The target is a DUF429 domain-containing protein: MPYGTLPVVVGIDLAGSPRRPTGLCLLDGTRAVTSVAFGDEEILALVKLARPAIVPIDAPLSLPSGRRSIHARTGEHLRECDRELLRRKIRFFPITLGPMRMLTARGLALKRRLVKMDYRPVECYPGAAQDVWGLPRQHRDLFGLLAGLRRLGLRGLKKTATSDELDAATAALVGRWFLDGRGTMLGGEEGILVPVIAGCGRVV

The starting nanobody, numbered sequentially along its chain: EVQLVESGGGLVQPGRSLTLSCAASGFTSSANLMGWYRQAPGKQRELVAAIVLDFIKYADSVKGRFTISRDNAKNSIYLQMNSLRPEDTALYYCAAYLRSTDRWYWGQGTQVTVSS

In silico complex, binder last:
């Protein structure tokens, strides 16, 4: 389809409910455009507009092995990708924690719709990516995160971008890195996509 | 009922400008994907520009010359066409994709002719 065009990425910082803003980022080459949306209809409209090669989403997109519903009181609380985050000492919230249950339910529903439309949703955790890149997480230093994303090559990020928008931009950049062969899935094919920095010269 | 009504087409000289307008009714334009498509005689209909939320996509052939915009108060979208070329001659259609019906809706089109 895209003769003479580079693949684009749509990054999503999904909110747990449509009453709260979801961050969106369209990444085309190095140009990042961000906005917020509330309903899934707006999210899907962006995906249809952009026809992205990959859709990194900041939300759980899988359940722990053996758990059939996020709402069940019993069953596993950690997915293998969550255990990989623990091994790497990357801070996160378990998907069975109260507020995370709503986000997980919404993420699973959005994933099903995107897959049905032949798009490629992948779970992304912006905090993990920010840790890997040595960038501040949004709650510690929002302007530092903005500056860091610009240093990593993103163009077009507004100085007024919200935390939701910068996390969506982070997710989009992770998707770009994955397409460039600079990403890996923690915890298997249904895991969490993180960027990989080849060879580090900080010791040398 | 969904209606899209285009206006603003005409005959202009190369290098001049035109603004196309599309008034939407039967749905809220700000919540849906809307855009401009064009069809020249003997060619297939092609995307010119599309918008949803703050996101905009342009065809490569019009980048830097055309600008799509939306006025939510008037439930309308616009296409500002600068530096017009004979190759821009076409019937220009307003279109909307409504996720609620999973369908495209089209206006009747407005003719743009760029000629000396």

All structures and binding effects described here are computed, not measured.

The first round changes binder Leu53 to His in CDR2, where the leucine rests against target Glu42. Predicted binding is weaker, and the starting design remains the baseline. The variant has no reliable placement, so the reason is uncertain; a polar ring may cover the glutamate's aliphatic stem less well.

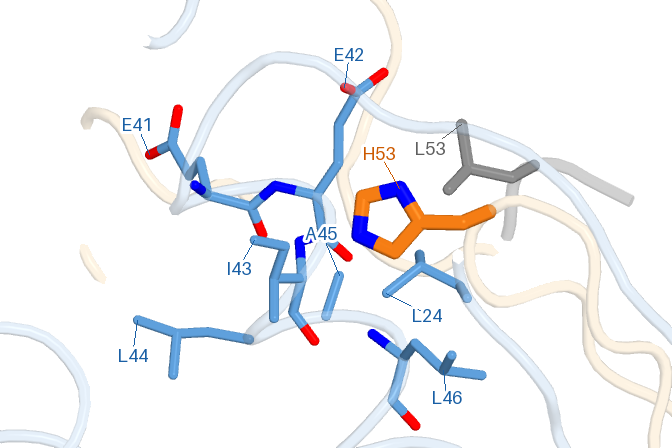
Leu53 to His, overlaid on the earlier pose, with the old side chain gray, the new one orange and target residues, including Glu42, blue. The close-ups each come from a single predicted structure, whose polar contacts are dashed; the text follows the consensus of the predictions, so the two can differ.

The next substitution is Leu53 to Val, shortening the same binder side chain beside target Glu42. It comes out behind in the prediction and is dropped. Again the pose is uncertain, but both results suggest that leucine's nonpolar reach matters here.

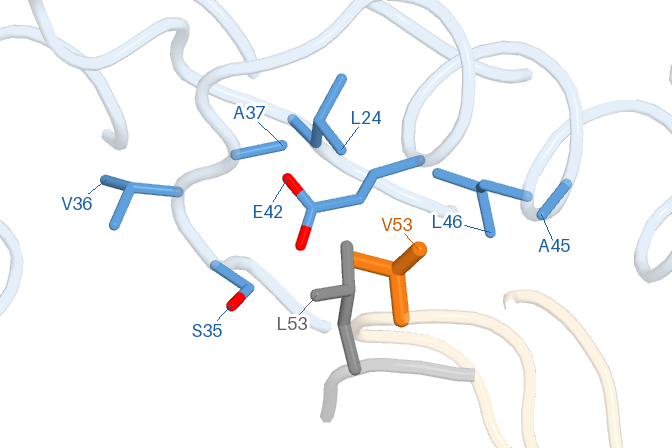
Leu53 to Val, overlaid on the earlier pose near target Glu42 and Leu46.

Round three pairs Asp54 to Asn in CDR2 with Tyr97 to Trp in CDR3. The aspartate touches and hydrogen-bonds to target Ser35, while the tyrosine lies against target Lys48. Predicted binding is much stronger, and both substitutions enter the baseline. Asn54 hydrogen-bonds to the backbone of target Thr34, and Trp97 spreads across target Leu44, Ala45 and Lys48. An amide can donate a hydrogen bond where a carboxylate cannot, and the larger indole probably buries more of the helix, but this round cannot divide the credit.

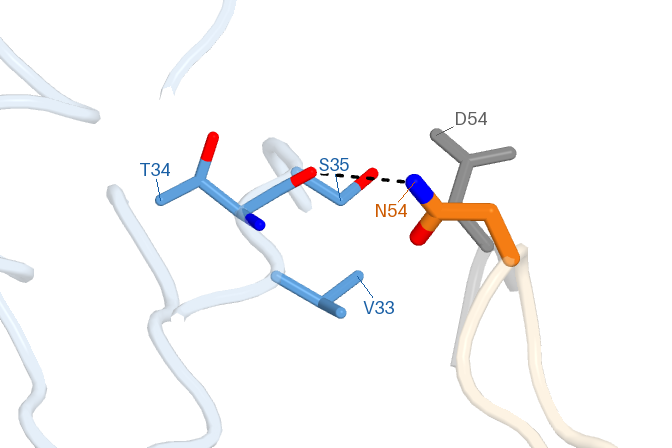
Asp54 to Asn beside target Val33, Thr34 and Ser35.

Changing binder Asn54 to Leu replaces the amide bonded to the backbone of target Thr34. This is predicted to weaken binding greatly, so Asn54 stays. Leucine leans on target Ser35, but its side chain cannot hydrogen-bond, which likely leaves the strand's polar groups without a partner.

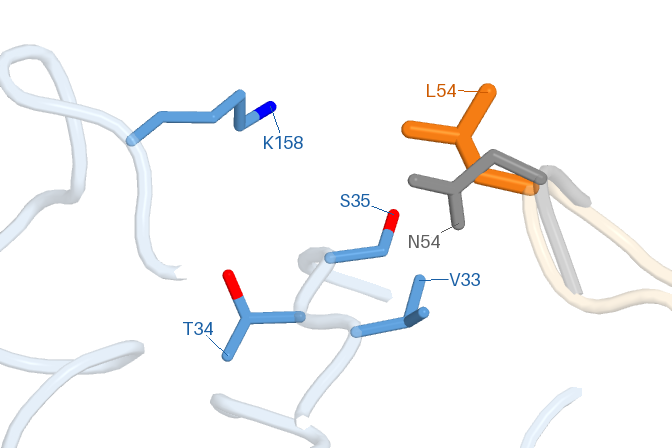
Asn54 to Leu, with target Thr34, Ser35 and Lys158.

Round five returns binder Asn54 to Asp, exchanging the partner of target Thr34 while retaining Trp97. The variant falls behind the baseline in the prediction and is set aside. Aspartate regains its contact and hydrogen bond with target Ser35 but lacks the backbone bond. This isolates a contribution from Asn54, plausibly through its neutral hydrogen-bond donor.

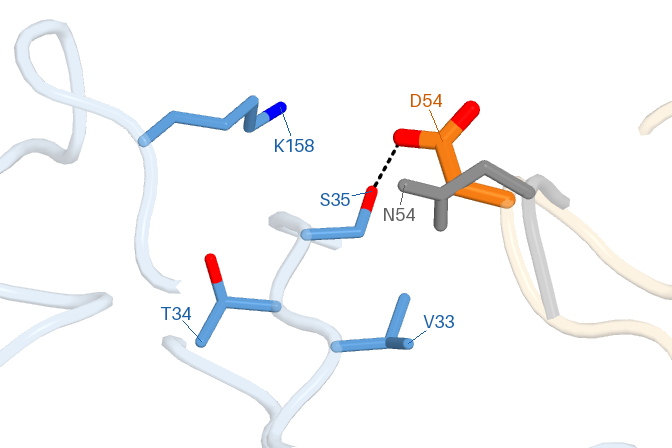
Asn54 to Asp, with target Val33, Thr34 and Ser35.

Next comes Asn54 to His, which puts a ring at the binder position bonded to target Thr34. Predicted binding is weaker, and the baseline holds. Histidine only grazes target Val33 and Ser35, although binder Trp97 picks up target Met117. Histidine can also donate a hydrogen bond, so asparagine's advantage probably depends on geometry too.

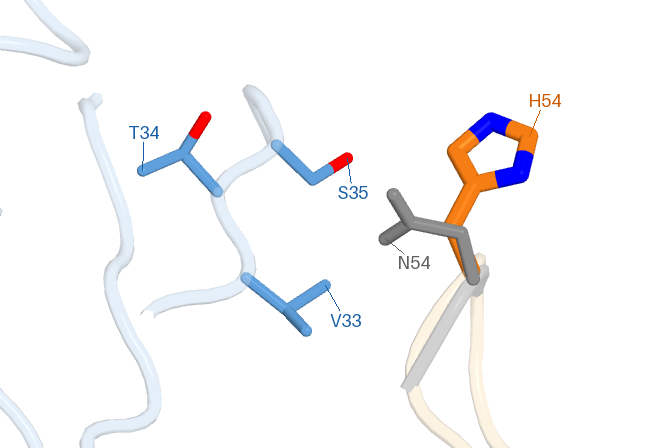
Asn54 to His beside target Val33, Thr34 and Ser35.

Round seven combines Val52 to Leu and Lys57 to Tyr in CDR2. The valine nestles among target Ala45, Leu46 and Leu49; the lysine lies along Leu49 and hydrogen-bonds to its backbone. The pair comes out far behind in the prediction, and neither is kept. No dependable pose emerges. Crowding at position 52, loss of the lysine's bond, or both could be responsible.

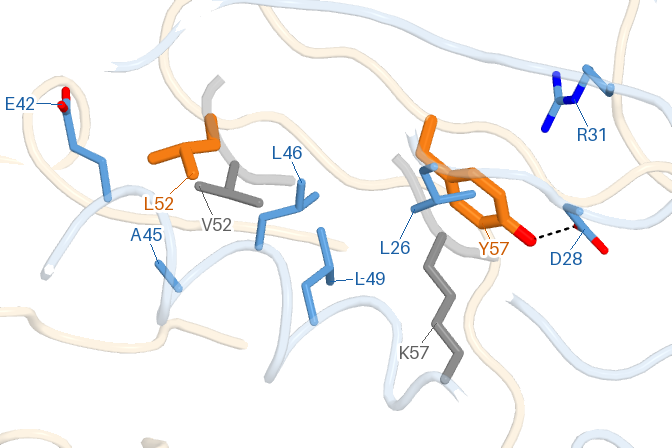
Val52 to Leu and Lys57 to Tyr, with target Ala45, Leu46 and Leu49.

Binder Lys57 to Ile, made alone, removes the amine from the side chain bonded to target Leu49. It is predicted to weaken binding, so Lys57 remains. Isoleucine touches target Leu49 and Ala50, and the nanobody shifts. Binder Asn32 gains a hydrogen bond to target Glu42, and binder Leu47 and Ala50 meet target Leu49. Meanwhile, binder Leu33, Val52 and Leu53 lose target Lys48, Ala45 and Glu42, respectively. The lysine's bond may therefore help hold the interface in register.

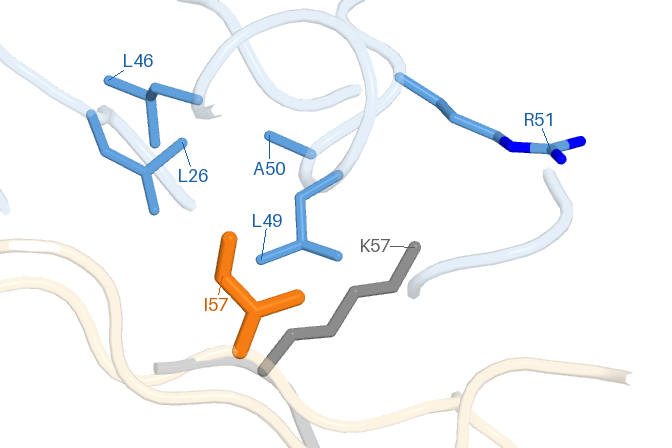
Lys57 to Ile near target Leu49, Ala50 and Arg51.

Round nine takes binder Val52 to Met, at the position facing target Ala45, Leu46 and Leu49. Predicted binding is much weaker, and valine is retained. The variant cannot be placed with confidence. A longer side chain may not fit against the helix, a reading consistent with the earlier pair containing Leu52.

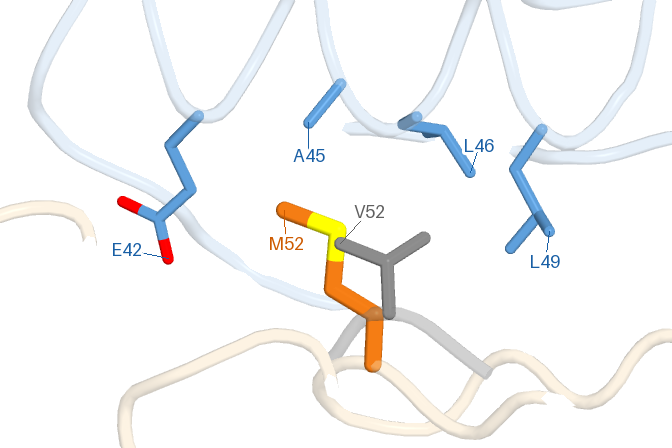
Val52 to Met, with target Ala45, Leu46 and Leu49.

The following round joins Phe55 to Leu with Lys57 to Val in CDR2. The phenylalanine contacts target Leu24, Leu26, Val33, Thr34 and Ser35 on the strands and Leu46 on the helix, while the lysine holds target Leu49. Together the substitutions are predicted to weaken binding sharply, and both are discarded. The binding geometry is unresolved. Leucine may underfill the ring's site and valine cannot supply the lysine's bond, but their effects are not separated.

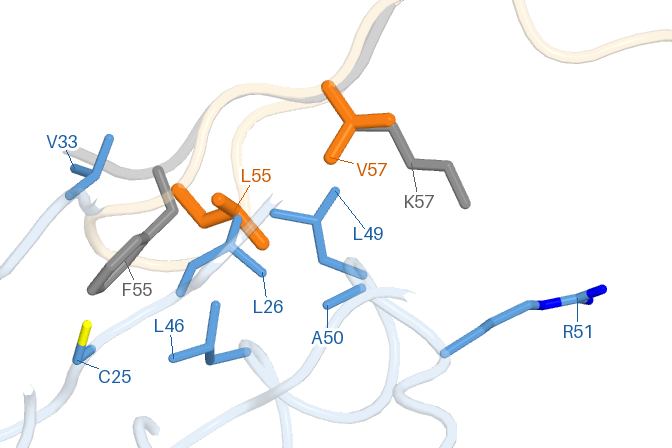
Phe55 to Leu and Lys57 to Val, overlaid on the earlier pose near target Leu26, Val33 and Leu49.

In CDR1, Leu33 to Tyr alters a side chain that sits against target Lys48 and Leu49 in the baseline. The variant lands far behind in the prediction, leaving Leu33 in place. Without a trustworthy pose, a tentative explanation is that the rigid phenol is too bulky so near the helix.

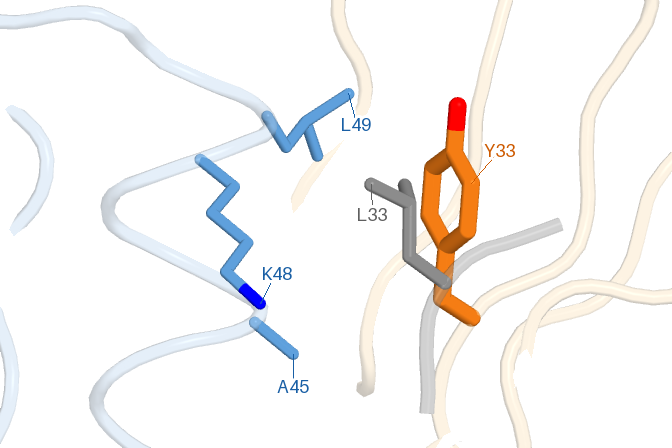
Leu33 to Tyr beside target Ala45, Lys48 and Leu49.

Round twelve changes binder Asn32 to Val and Phe55 to Trp. The asparagine only brushes target Glu41, Glu42 and Ala45, whereas the phenylalanine lodges between the target's strands and helix. Predicted binding is far weaker, and neither substitution carries forward. The complex has no well-defined arrangement. An oversized indole is a plausible cause, though an effect of Val32 cannot be excluded.

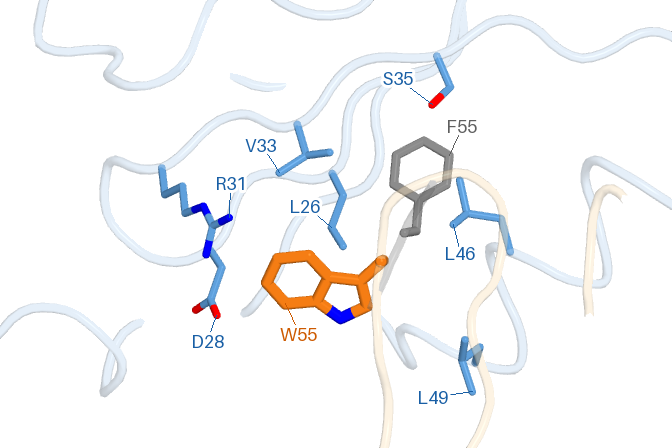
Phe55 to Trp, with target Leu26, Val33, Ser35 and Leu46.

Binder Phe55 to Tyr adds just a hydroxyl to the ring that contacts target Leu24, Leu26, Val33 and Leu46. It is predicted to weaken binding greatly, so Phe55 stays. No reliable pose results, but burying a polar group among these hydrophobic residues would likely be costly.

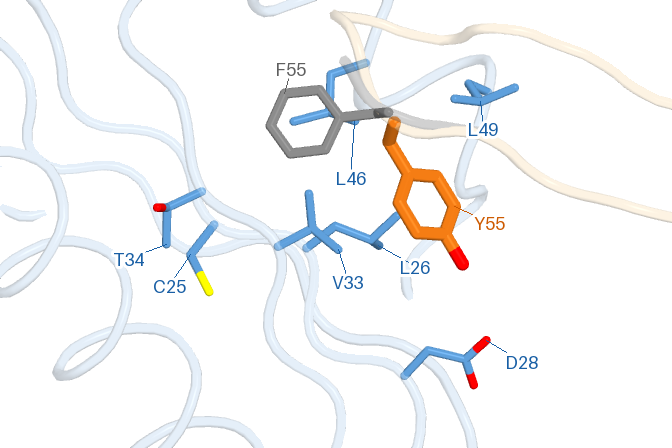
Phe55 to Tyr, overlaid on the earlier pose near target Leu26, Val33 and Leu46.

Round fourteen changes Ala31 to Val, at a CDR1 position with no persistent target contact. It comes out ahead in the prediction and joins the baseline. Valine makes no lasting contact either, yet binder Trp97 reaches target Met117, and binder Arg99 and Asp102 form salt bridges with target Glu41 and Lys48, respectively. Local contacts do not explain the gain; an indirect effect on loop conformation is possible.

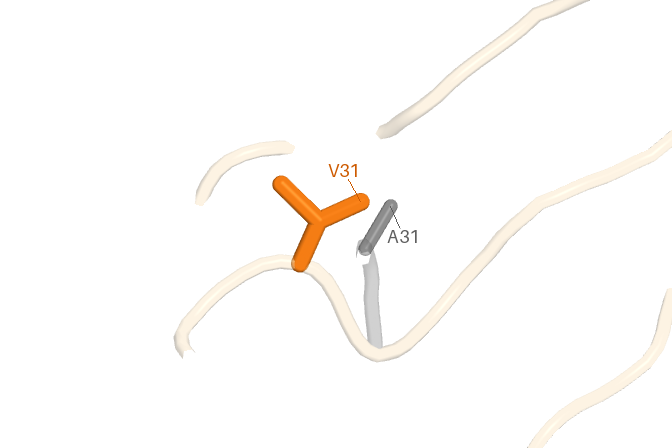
Ala31 to Val, with no target residue near enough to be drawn.

In CDR3, Arg99 to Ala trims a side chain that touches target Glu41 and Leu44 and forms a salt bridge with Glu41, while lying near the like-charged target Arg113. Predicted binding is stronger, and the substitution is kept. Ala99 preserves contact with Glu41 and Leu44, and its backbone hydrogen-bonds to Arg113. Binder Trp104 also settles against target Lys48. Relief of charge repulsion, together with these new contacts, probably outweighs the lost salt bridge.

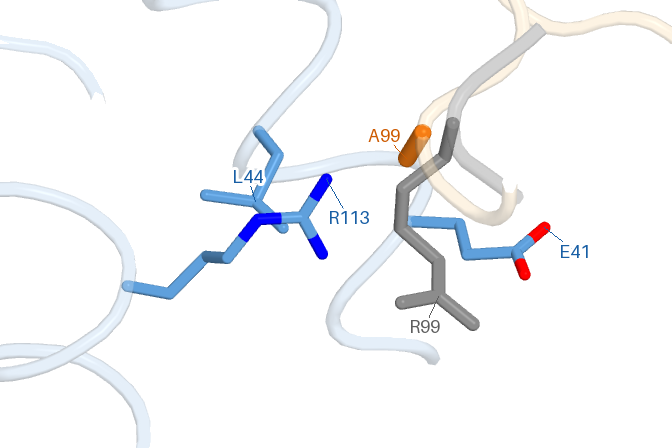
Arg99 to Ala, with target Glu41, Leu44 and Arg113.

The best design carries Ala31 to Val, Asp54 to Asn, Tyr97 to Trp and Arg99 to Ala. Its predicted binding is much stronger than the starting nanobody's, and its interface is modelled with confidence.

Its sequence: EVQLVESGGGLVQPGRSLTLSCAASGFTSSVNLMGWYRQAPGKQRELVAAIVLNFIKYADSVKGRFTISRDNAKNSIYLQMNSLRPEDTALYYCAAWLASTDRWYWGQGTQVTVSS

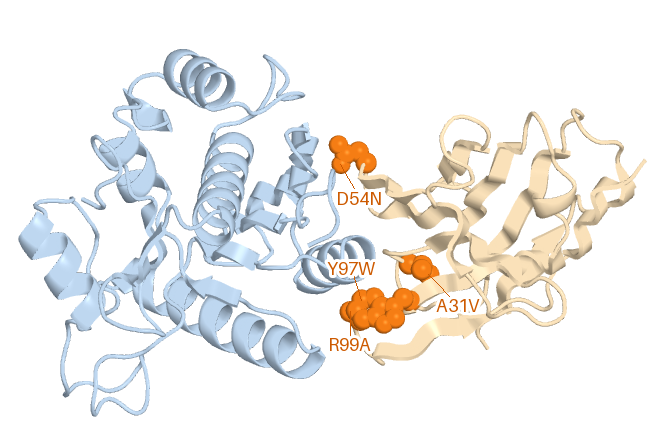
The whole final complex, with the target pale blue, the binder pale orange and side chains that differ from the start as orange spheres.

Against this target, the predictions favor a closely fitted hydrophobic core: binder Phe55 between the strands and helix, compact Val52 and aliphatic Leu33 around target Leu49, and leucine retained at position 53. Around that core they favor hydrogen-bond donors, with binder Asn54 and Lys57 reaching the backbones of target Thr34 and Leu49. In CDR3, the preferred design has a broad aromatic at 97, although tryptophan is never introduced alone, and a small, uncharged residue at 99. Binder Val31 appears to help indirectly. The predictions disfavor extra bulk at binder positions 33 and 52, a hydroxyl on the ring at 55, nonpolar replacements at 54 and 57, and positive charge beside target Arg113.